Biochemist: The target is TusA, a sulfurtransferase from Micrococcales, and the starting design is a 74-residue helical minibinder.

Target sequence: MSTPGACGASDGGSTGRSPTGEPSVVEESSVEESPTTVDARGARCPMPVIMVARAAASLPGGSLVTLIATDPAARHDVPAWARIRGHVVVDDSPAPSRPDEVRITVRLSEHG

Starting binder: GIDDLLDEDVEELIRIFKRMPRDLDDDRREVIRQFSDVSDAFSRMRSSGSVDEEDIELVRRIIRRFISYLRSLR

In silico complex, binder last:
């Protein structure tokens, strides 16, 4: 017992010191109508996906996030990421005055 | 789960990650997080049976782009 007990024997820490604390307190933030725009123009893949994912991590479910990018790979990668994460693409039409820009709006899932 | 389709790419990413002993900046940390999240979500999609060949290729493409990015920053 000369060791400070950092390893091996610490499996006893899995005790249920977390009783069933009921999270019945519902303090849901209302869905804000403040759409978040992620400007990823000039960024190469995978950065547009990373930037959207970072923004999504800081927003509540149901939020809208609009990506603007110039790397054509984002046109396919961002919707694929959204599908995998359970988000919904609500608009992927480019702006008429900027047909070479990728513009995708995603509604974030509340349940991952 | 995901190892059936992405084993070589996942092993490459793990090897690259183990060779990054430094503090990661926010971008690199987010890439690793997204890799883990995408892998988990893809396993759930495959289990539900709603994954087609195009979905599998899109996931593979995203993973390889994450790996390419992390390799370029080494």
């Amino acid at each position: 017992m000369s060791t400070p007990g950092a390893c091996g024997a610490s499996d006893g820490g899995s005790t249920g010191r977390s009783p069933t604390g009921e999270p019945s307190v519902v303090e849901e933030s209302s869905v804000e109508e403040s759409p978040t725009t992620v400007d990823a123009r000039g960024a190469r893949c995978p950065m547009p996906v990373i930037m959207v994912a970072r923004a999504a991590a800081s927003l509540p479910g149901g939020s809208l996030v609009t990506l603007i990018a110039t790397d054509p790979a984002a046109r396919h990668d961002v919707p694929a990421w959204a599908r995998i994460r359970g988000h919904v693409v609500v608009d992927d039409s480019p702006a008429p005055s900027r047909p070479d820009e990728v513009r995708i709006t995603v509604r974030l899932s509340e349940h991952g | 789960g995901i190892d059936d389709l992405l084993d070589e790419d996942v092993e490459e990413l793990i090897r690259i990650f183990k060779r990054m002993p430094r503090d990661l900046d926010d971008d690199r940390r987010e890439v690793i997080r997204q890799f883990s999240d995408v892998s988990d979500a893809f396993s759930r999609m495959r289990s539900s049976g709603s994954v087609d060949e195009e979905d599998i290729e899109l996931v593979r493409r995203i993973i390889r782009r994450f790996i390419s990015y992390l390799r370029s920053l080494r």

What does the site look like?

Structural biologist: It is mostly helical. The target's Pro46, Met47, Ile50, Ala80, Trp81 and Ile84 offer nonpolar surface, with charges at Arg54, Asp77, Arg83 and Arg85. The binder covers it with its second and third helices. All structures and binding effects here come from prediction, not from laboratory measurement.

Biochemist: Each round is compared with the reference, the best design so far. What about E30L+V31I+A41E+F42L?

Structural biologist: Binder Glu30 rests on the target's Ile50 and Arg54, Val31 on Ile50, and Ala41 on Ile84, which Phe42 grazes. The set is predicted to be deleterious and is dropped. No reliable pose emerges, though removing an acid near Arg54 and adding one against nonpolar Ile84 are plausible costs.

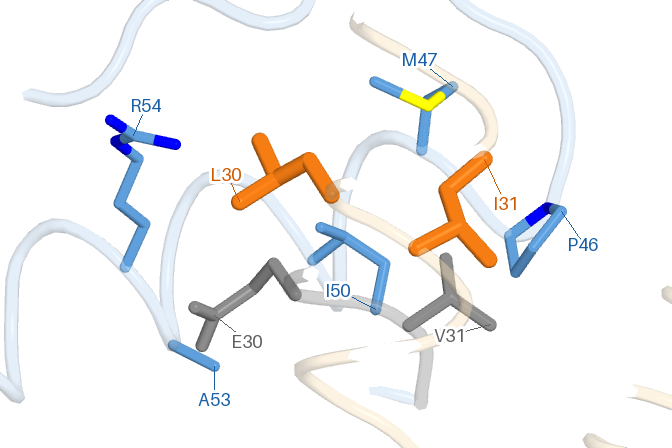
E30L and V31I near target Ile50 and Arg54, with old side chains gray, new ones orange and target residues blue. Each close-up shows one of several predicted models, with close polar atoms joined by dashes; the description keeps to bonds found in a majority of the models.

Biochemist: And Q34E+D37A+S50A?

Structural biologist: Binder Gln34 lies against the target's Ile50 and Ala53 and hydrogen-bonds to Trp81. Asp37 skims target Arg85, and Ser50 has no lasting contact. This variant is superior by the score and becomes the reference. Glu34 keeps glutamine's contacts, packs against Trp81 and adds a salt bridge to Arg85. That charge pair probably helps, although the substitutions are not tested separately.

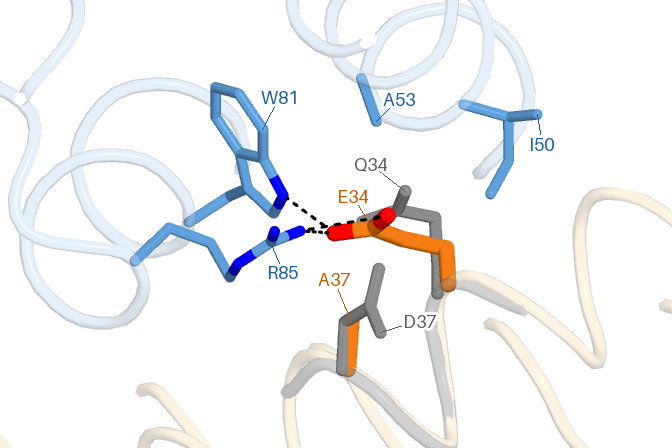
Q34E and D37A near target Trp81 and Arg85, with the old binder overlaid on the new pose.

Biochemist: What happens with D27N+I62V+R65Y?

Structural biologist: Binder Asp27 touches target Met47, and Ile62 sits on Ala80 and Trp81. Arg65 meets the target's Cys45 and forms a salt bridge with Asp77. The variant is much less likely to bind, by the model, and has no dependable pose. Tyrosine cannot replace that charge pair, and valine may fill the space beside Trp81 poorly.

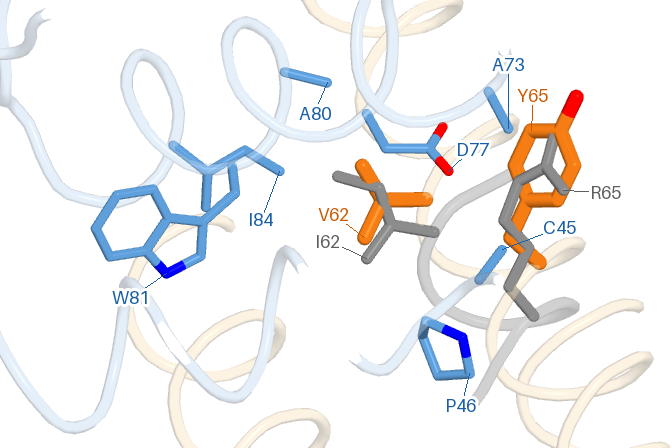
R65Y and I62V near target Cys45, Asp77 and Trp81.

Biochemist: How about E34D+F42S?

Structural biologist: Binder Glu34 links the target's Trp81 and Arg85, while Phe42 only brushes Ile84. The pair is expected to hurt badly, and the binder cannot be placed with confidence. Aspartate keeps the charge but is a carbon shorter, which may spoil the fit. Serine may also deprive the binder's own core of a large hydrophobic group.

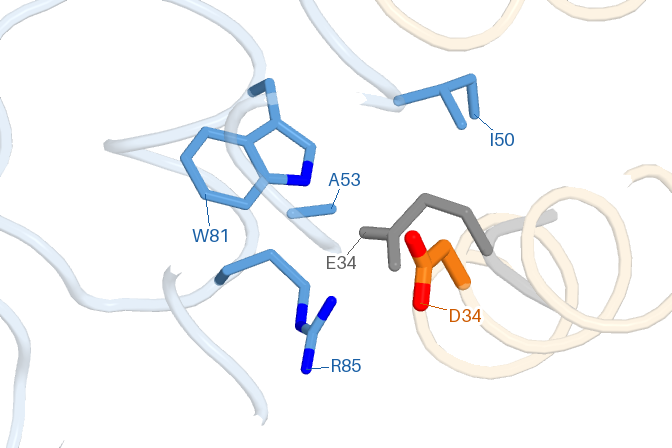
E34D near target Trp81 and Arg85, with the variant overlaid on the earlier pose.

Biochemist: What of M45H+F66Y?

Structural biologist: Binder Met45 lightly touches the target's Arg83 and Ile84, and Phe66 covers Pro46 and Ile50. The result is far inferior by the score, with no trustworthy pose. Both substitutions bring polar atoms to largely nonpolar surroundings, where shedding water could be costly.

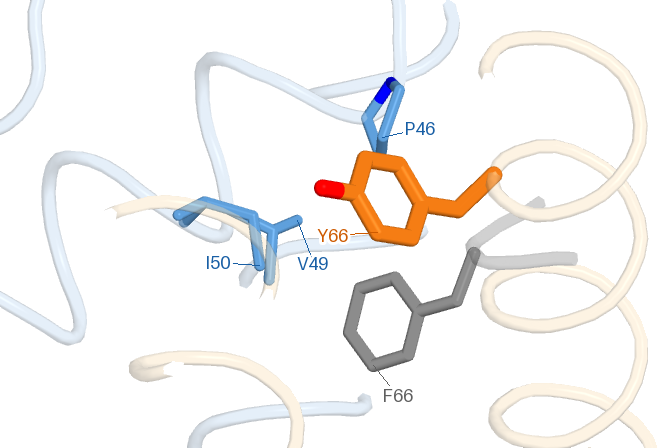
F66Y beside target Pro46, Val49 and Ile50.

Biochemist: And D27A+E34D?

Structural biologist: Binder Asp27 contacts target Met47, and Glu34 bonds to Trp81 and Arg85. The prediction is strongly deleterious, again without a convincing pose. The recurrence of Asp34 casts suspicion on its shorter reach, but Ala27 could contribute.

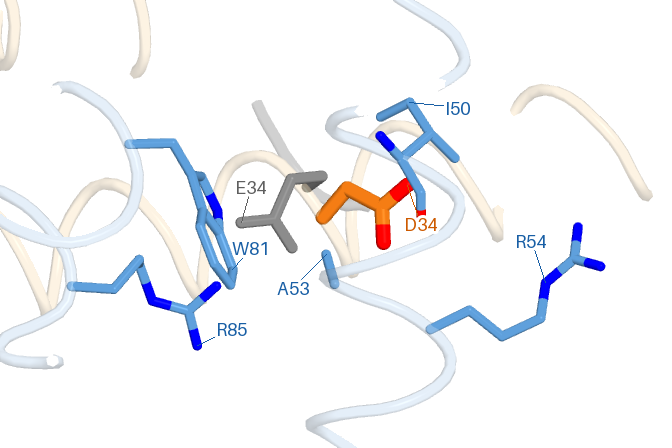
E34D near target Ile50, Trp81 and Arg85, with the variant superimposed on the earlier pose.

Biochemist: How does M20Q+L58G+F66M+R74Q fare?

Structural biologist: Binder Leu58 rests on target Ala80, and Phe66 on Pro46 and Ile50. The binder's Met20 and Arg74 make no regular target contact. Together these are expected to help, and they enter the reference. Met66 keeps Pro46 but loses Ile50, and Gly58 hardly reaches Ala80. Reduced contact does not explain a gain, though less bulk might let the helix settle better.

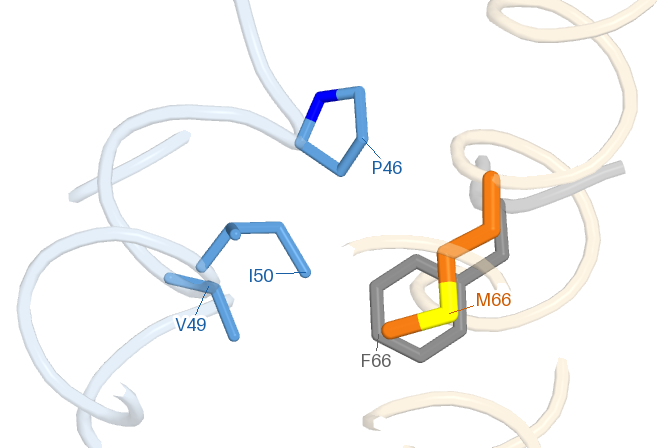
F66M beside target Pro46, Val49 and Ile50.

Biochemist: What about A37L+Y69F?

Structural biologist: Binder Ala37 just reaches target Arg85, and Tyr69 lies on Pro46 and Met47. The pair is predicted to be roughly neutral, so the reference stands. Leu37 packs against Arg85, and Phe69 keeps tyrosine's partners, suggesting that the ring matters more than the hydroxyl.

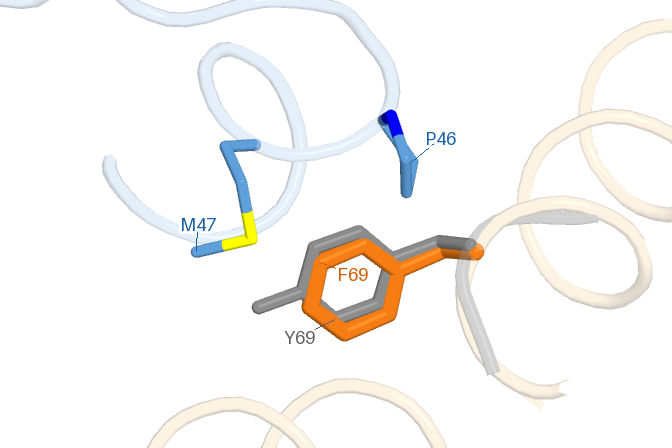
Y69F against target Pro46 and Met47.

Biochemist: And F42W+V51L+I62L?

Structural biologist: In the reference, binder Phe42 packs against target Ile84, Val51 has no stable contact, and Ile62 meets Asp77, Ala80 and Trp81. This design is more likely to bind, by the model, and is carried forward. Trp42 keeps Ile84, Leu51 reaches Arg83, and Leu62 holds Asp77 and Trp81 but leaves Ala80. Binder Arg65 gains target Ala73, while binder Asp27 loses Met47 and binder Arg61 loses a salt bridge to Asp77. Better hydrophobic fit may outweigh those losses.

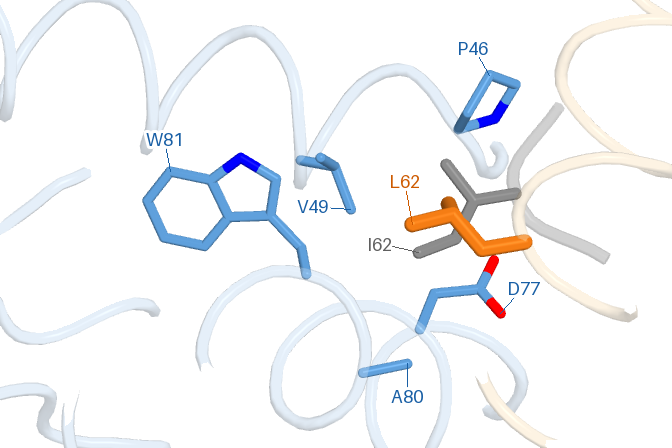
I62L near target Asp77, Ala80 and Trp81.

Biochemist: What does L62Y+R65L do?

Structural biologist: Binder Leu62 sits against the target's Asp77 and Trp81, and Arg65 spans Cys45, Ala73 and its salt-bridge partner Asp77. A large loss is predicted, and the pose is unresolved. Tyrosine may crowd Trp81, while leucine, like the earlier tyrosine at 65, offers Asp77 no countercharge.

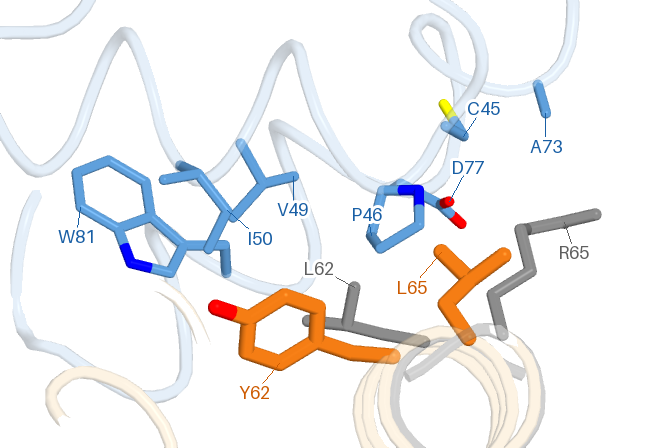
R65L and L62Y near target Asp77 and Trp81, with the variant overlaid on the earlier pose.

Biochemist: How about V10I+E57I?

Structural biologist: Neither binder Val10, in the first helix, nor Glu57, in the third, steadily touches the target. The pair is predicted to be beneficial and is kept. The isoleucines make no steady contact either, so any effect is presumably indirect. Binder Asp27 regains target Met47, Leu51 gains Ile84 and Arg65 gains Pro46, while Trp42 loses its packing on Ile84.

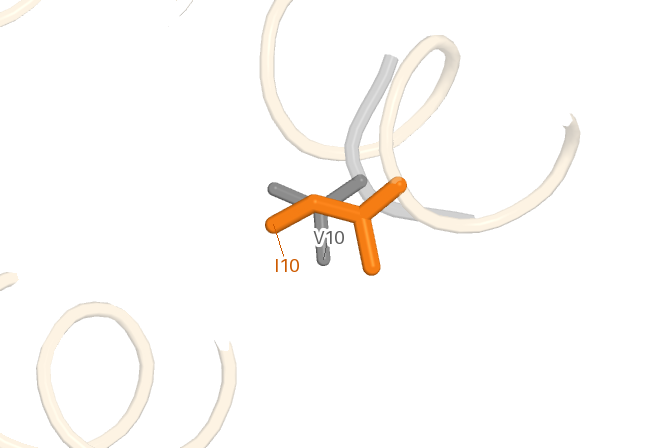
V10I, with no target residue close enough to draw.

Biochemist: And E34Q+L62Q?

Structural biologist: Binder Glu34 bonds to the target's Trp81 and Arg85, and Leu62 now nestles among Val49, Asp77 and Trp81. By the score this is far inferior, and no credible pose is found. Gln34 forfeits the salt bridge, but the starting design docks with it, so placing polar Gln62 against hydrophobic surface may be the larger cost.

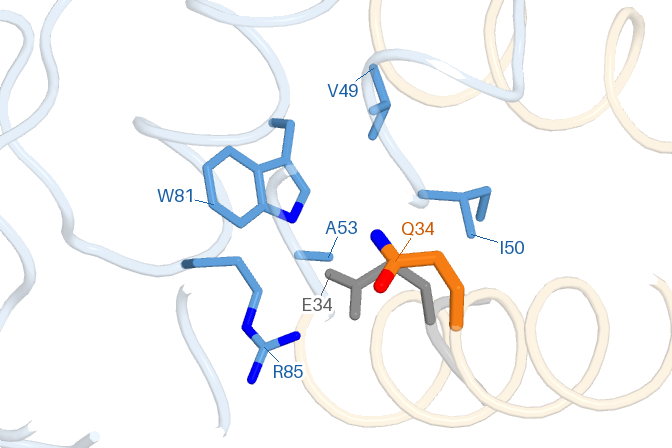
E34Q near target Ile50, Trp81 and Arg85.

Biochemist: What happens with E30N+E34D?

Structural biologist: Binder Glu30 leans on target Arg54, and Glu34 adds packing on Ile50, Ala53 and Trp81 to its polar bonds. The variant is expected to hurt greatly. Asn30 still touches Arg54, though without a charge. Asp34 keeps the hydrogen bond and salt bridge, yet loses packing on Ile50 and Trp81, and binder Leu51 slips off Ile84. Glutamate's extra carbon therefore seems to matter for packing, although Asp34 never appears alone.

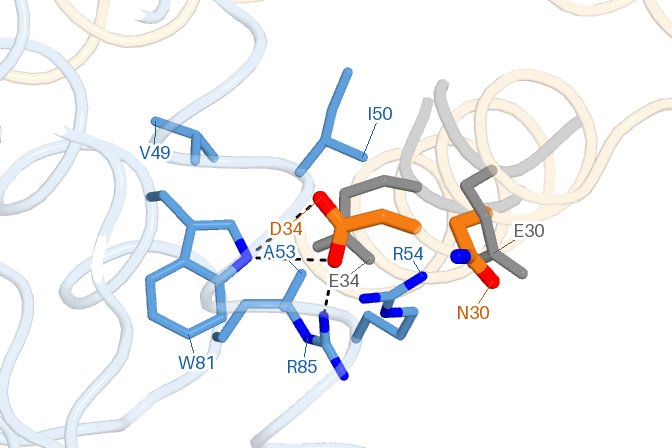
E34D and E30N near target Ile50, Arg54, Trp81 and Arg85.

Biochemist: What of A37E+W42Y+G58D?

Structural biologist: Binder Ala37 now packs against target Arg85, while Trp42 grazes Ile84 and Gly58 grazes Ala80. The model rates this less likely to bind. Glu37 touches Arg85 without forming a salt bridge, Tyr42 packs against Ile84, and Asp58 skims His76 and Ala80. The contacts show no clear cause, though Asp58 might be repelled by the target's nearby Asp77.

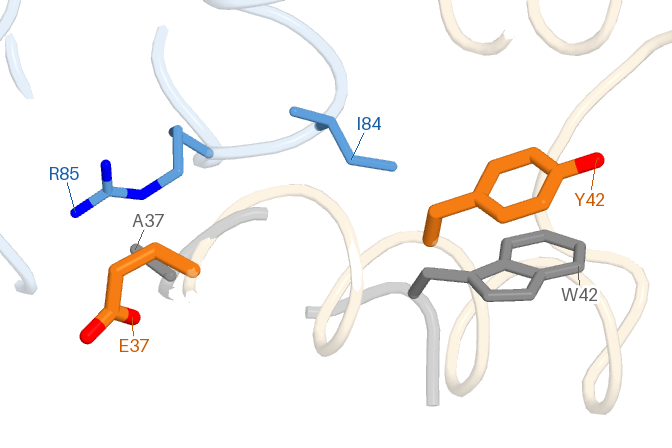
A37E and W42Y beside target Ile84 and Arg85.

Biochemist: And G1S+D55E?

Structural biologist: Binder Gly1 makes no lasting target contact, and Asp55 packs against target Arg83 and forms a salt bridge with it. The pair is superior by the score and joins the reference. Glu55 keeps both interactions, Ser1 stays clear of the target, and binder Leu51 loses Ile84. The longer acid may meet Arg83 more comfortably, but no new contact accounts for the gain.

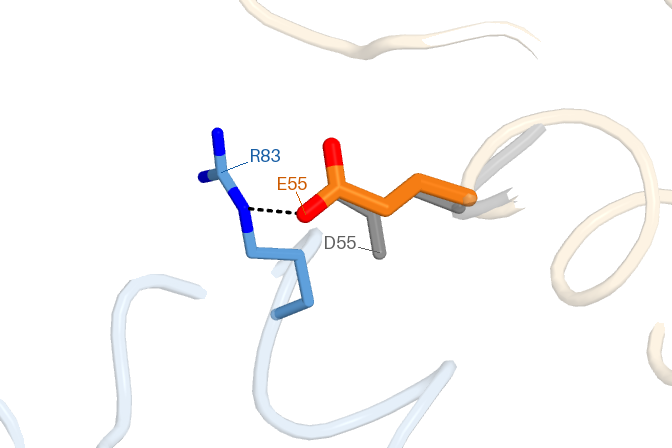
D55E beside target Arg83.

Biochemist: How does L24W+A37L+S47R fare?

Structural biologist: Binder Ala37 rests on target Arg85, and Leu24 and Ser47 lie outside the interface. The combination is predicted to be deleterious. Leu37 keeps Arg85, Trp24 and Arg47 find no steady partner, and binder Arg65 loses target Pro46. Since Leu37 appears earlier in a neutral pair, the other substitutions may be responsible, perhaps through the binder's fold.

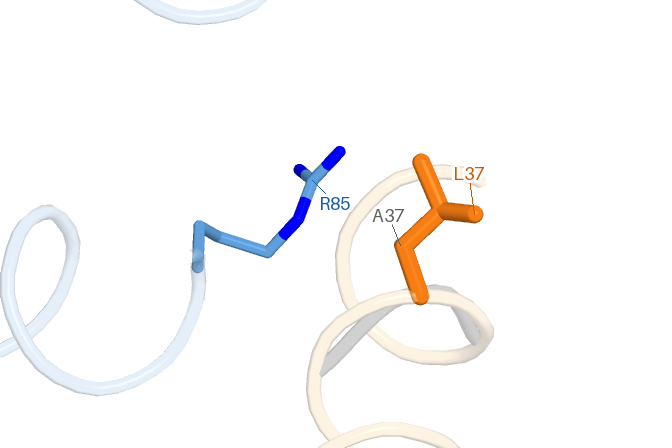
A37L beside target Arg85.

Biochemist: Which design is best overall?

Structural biologist: The reference after G1S+D55E, which also carries Q34E+D37A+S50A, M20Q+L58G+F66M+R74Q, F42W+V51L+I62L and V10I+E57I. It is far superior to the start by the score, and its predicted interface is confident.

Final binder: SIDDLLDEDIEELIRIFKRQPRDLDDDRREVIREFSAVSDAWSRMRSSGALDEEEIIGVRRLIRRMISYLRSLQ

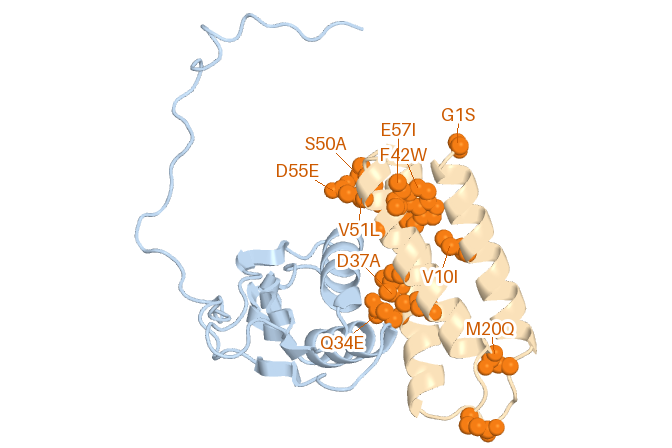
The final complex, with the target pale blue, the binder pale orange and side chains that differ from the start as orange spheres.

Biochemist: So what does this target want from a binder?

Structural biologist: The predictions favor hydrophobic packing bordered by matched charges. At binder position 34 they favor glutamate, long enough to pack on the target's Ile50 and Trp81 while bonding to Trp81 and Arg85. Binder Arg65 pairs with target Asp77, Glu55 with Arg83, and Glu30 with Arg54.

The nonpolar surface is best served by leucine at binder 62 against target Val49 and Trp81, methionine at 66 against Pro46, and an aromatic ring at 69 over Pro46 and Met47. Binder Val31 covers target Ile50, while Val38, Ala41, Met45 and Val59 surround Ile84. In the binder's loop, Leu51 and the backbone of Ala50 engage target Arg83.

The predictions disfavor shortening binder Glu34, replacing Arg65 with an uncharged residue, putting valine, tyrosine or glutamine at 62, and adding polar groups at 41, 45 or 66. Because the substitutions all come in groups, these preferences are inferences, best supported where a pattern recurs, as at 34, 62 and 65.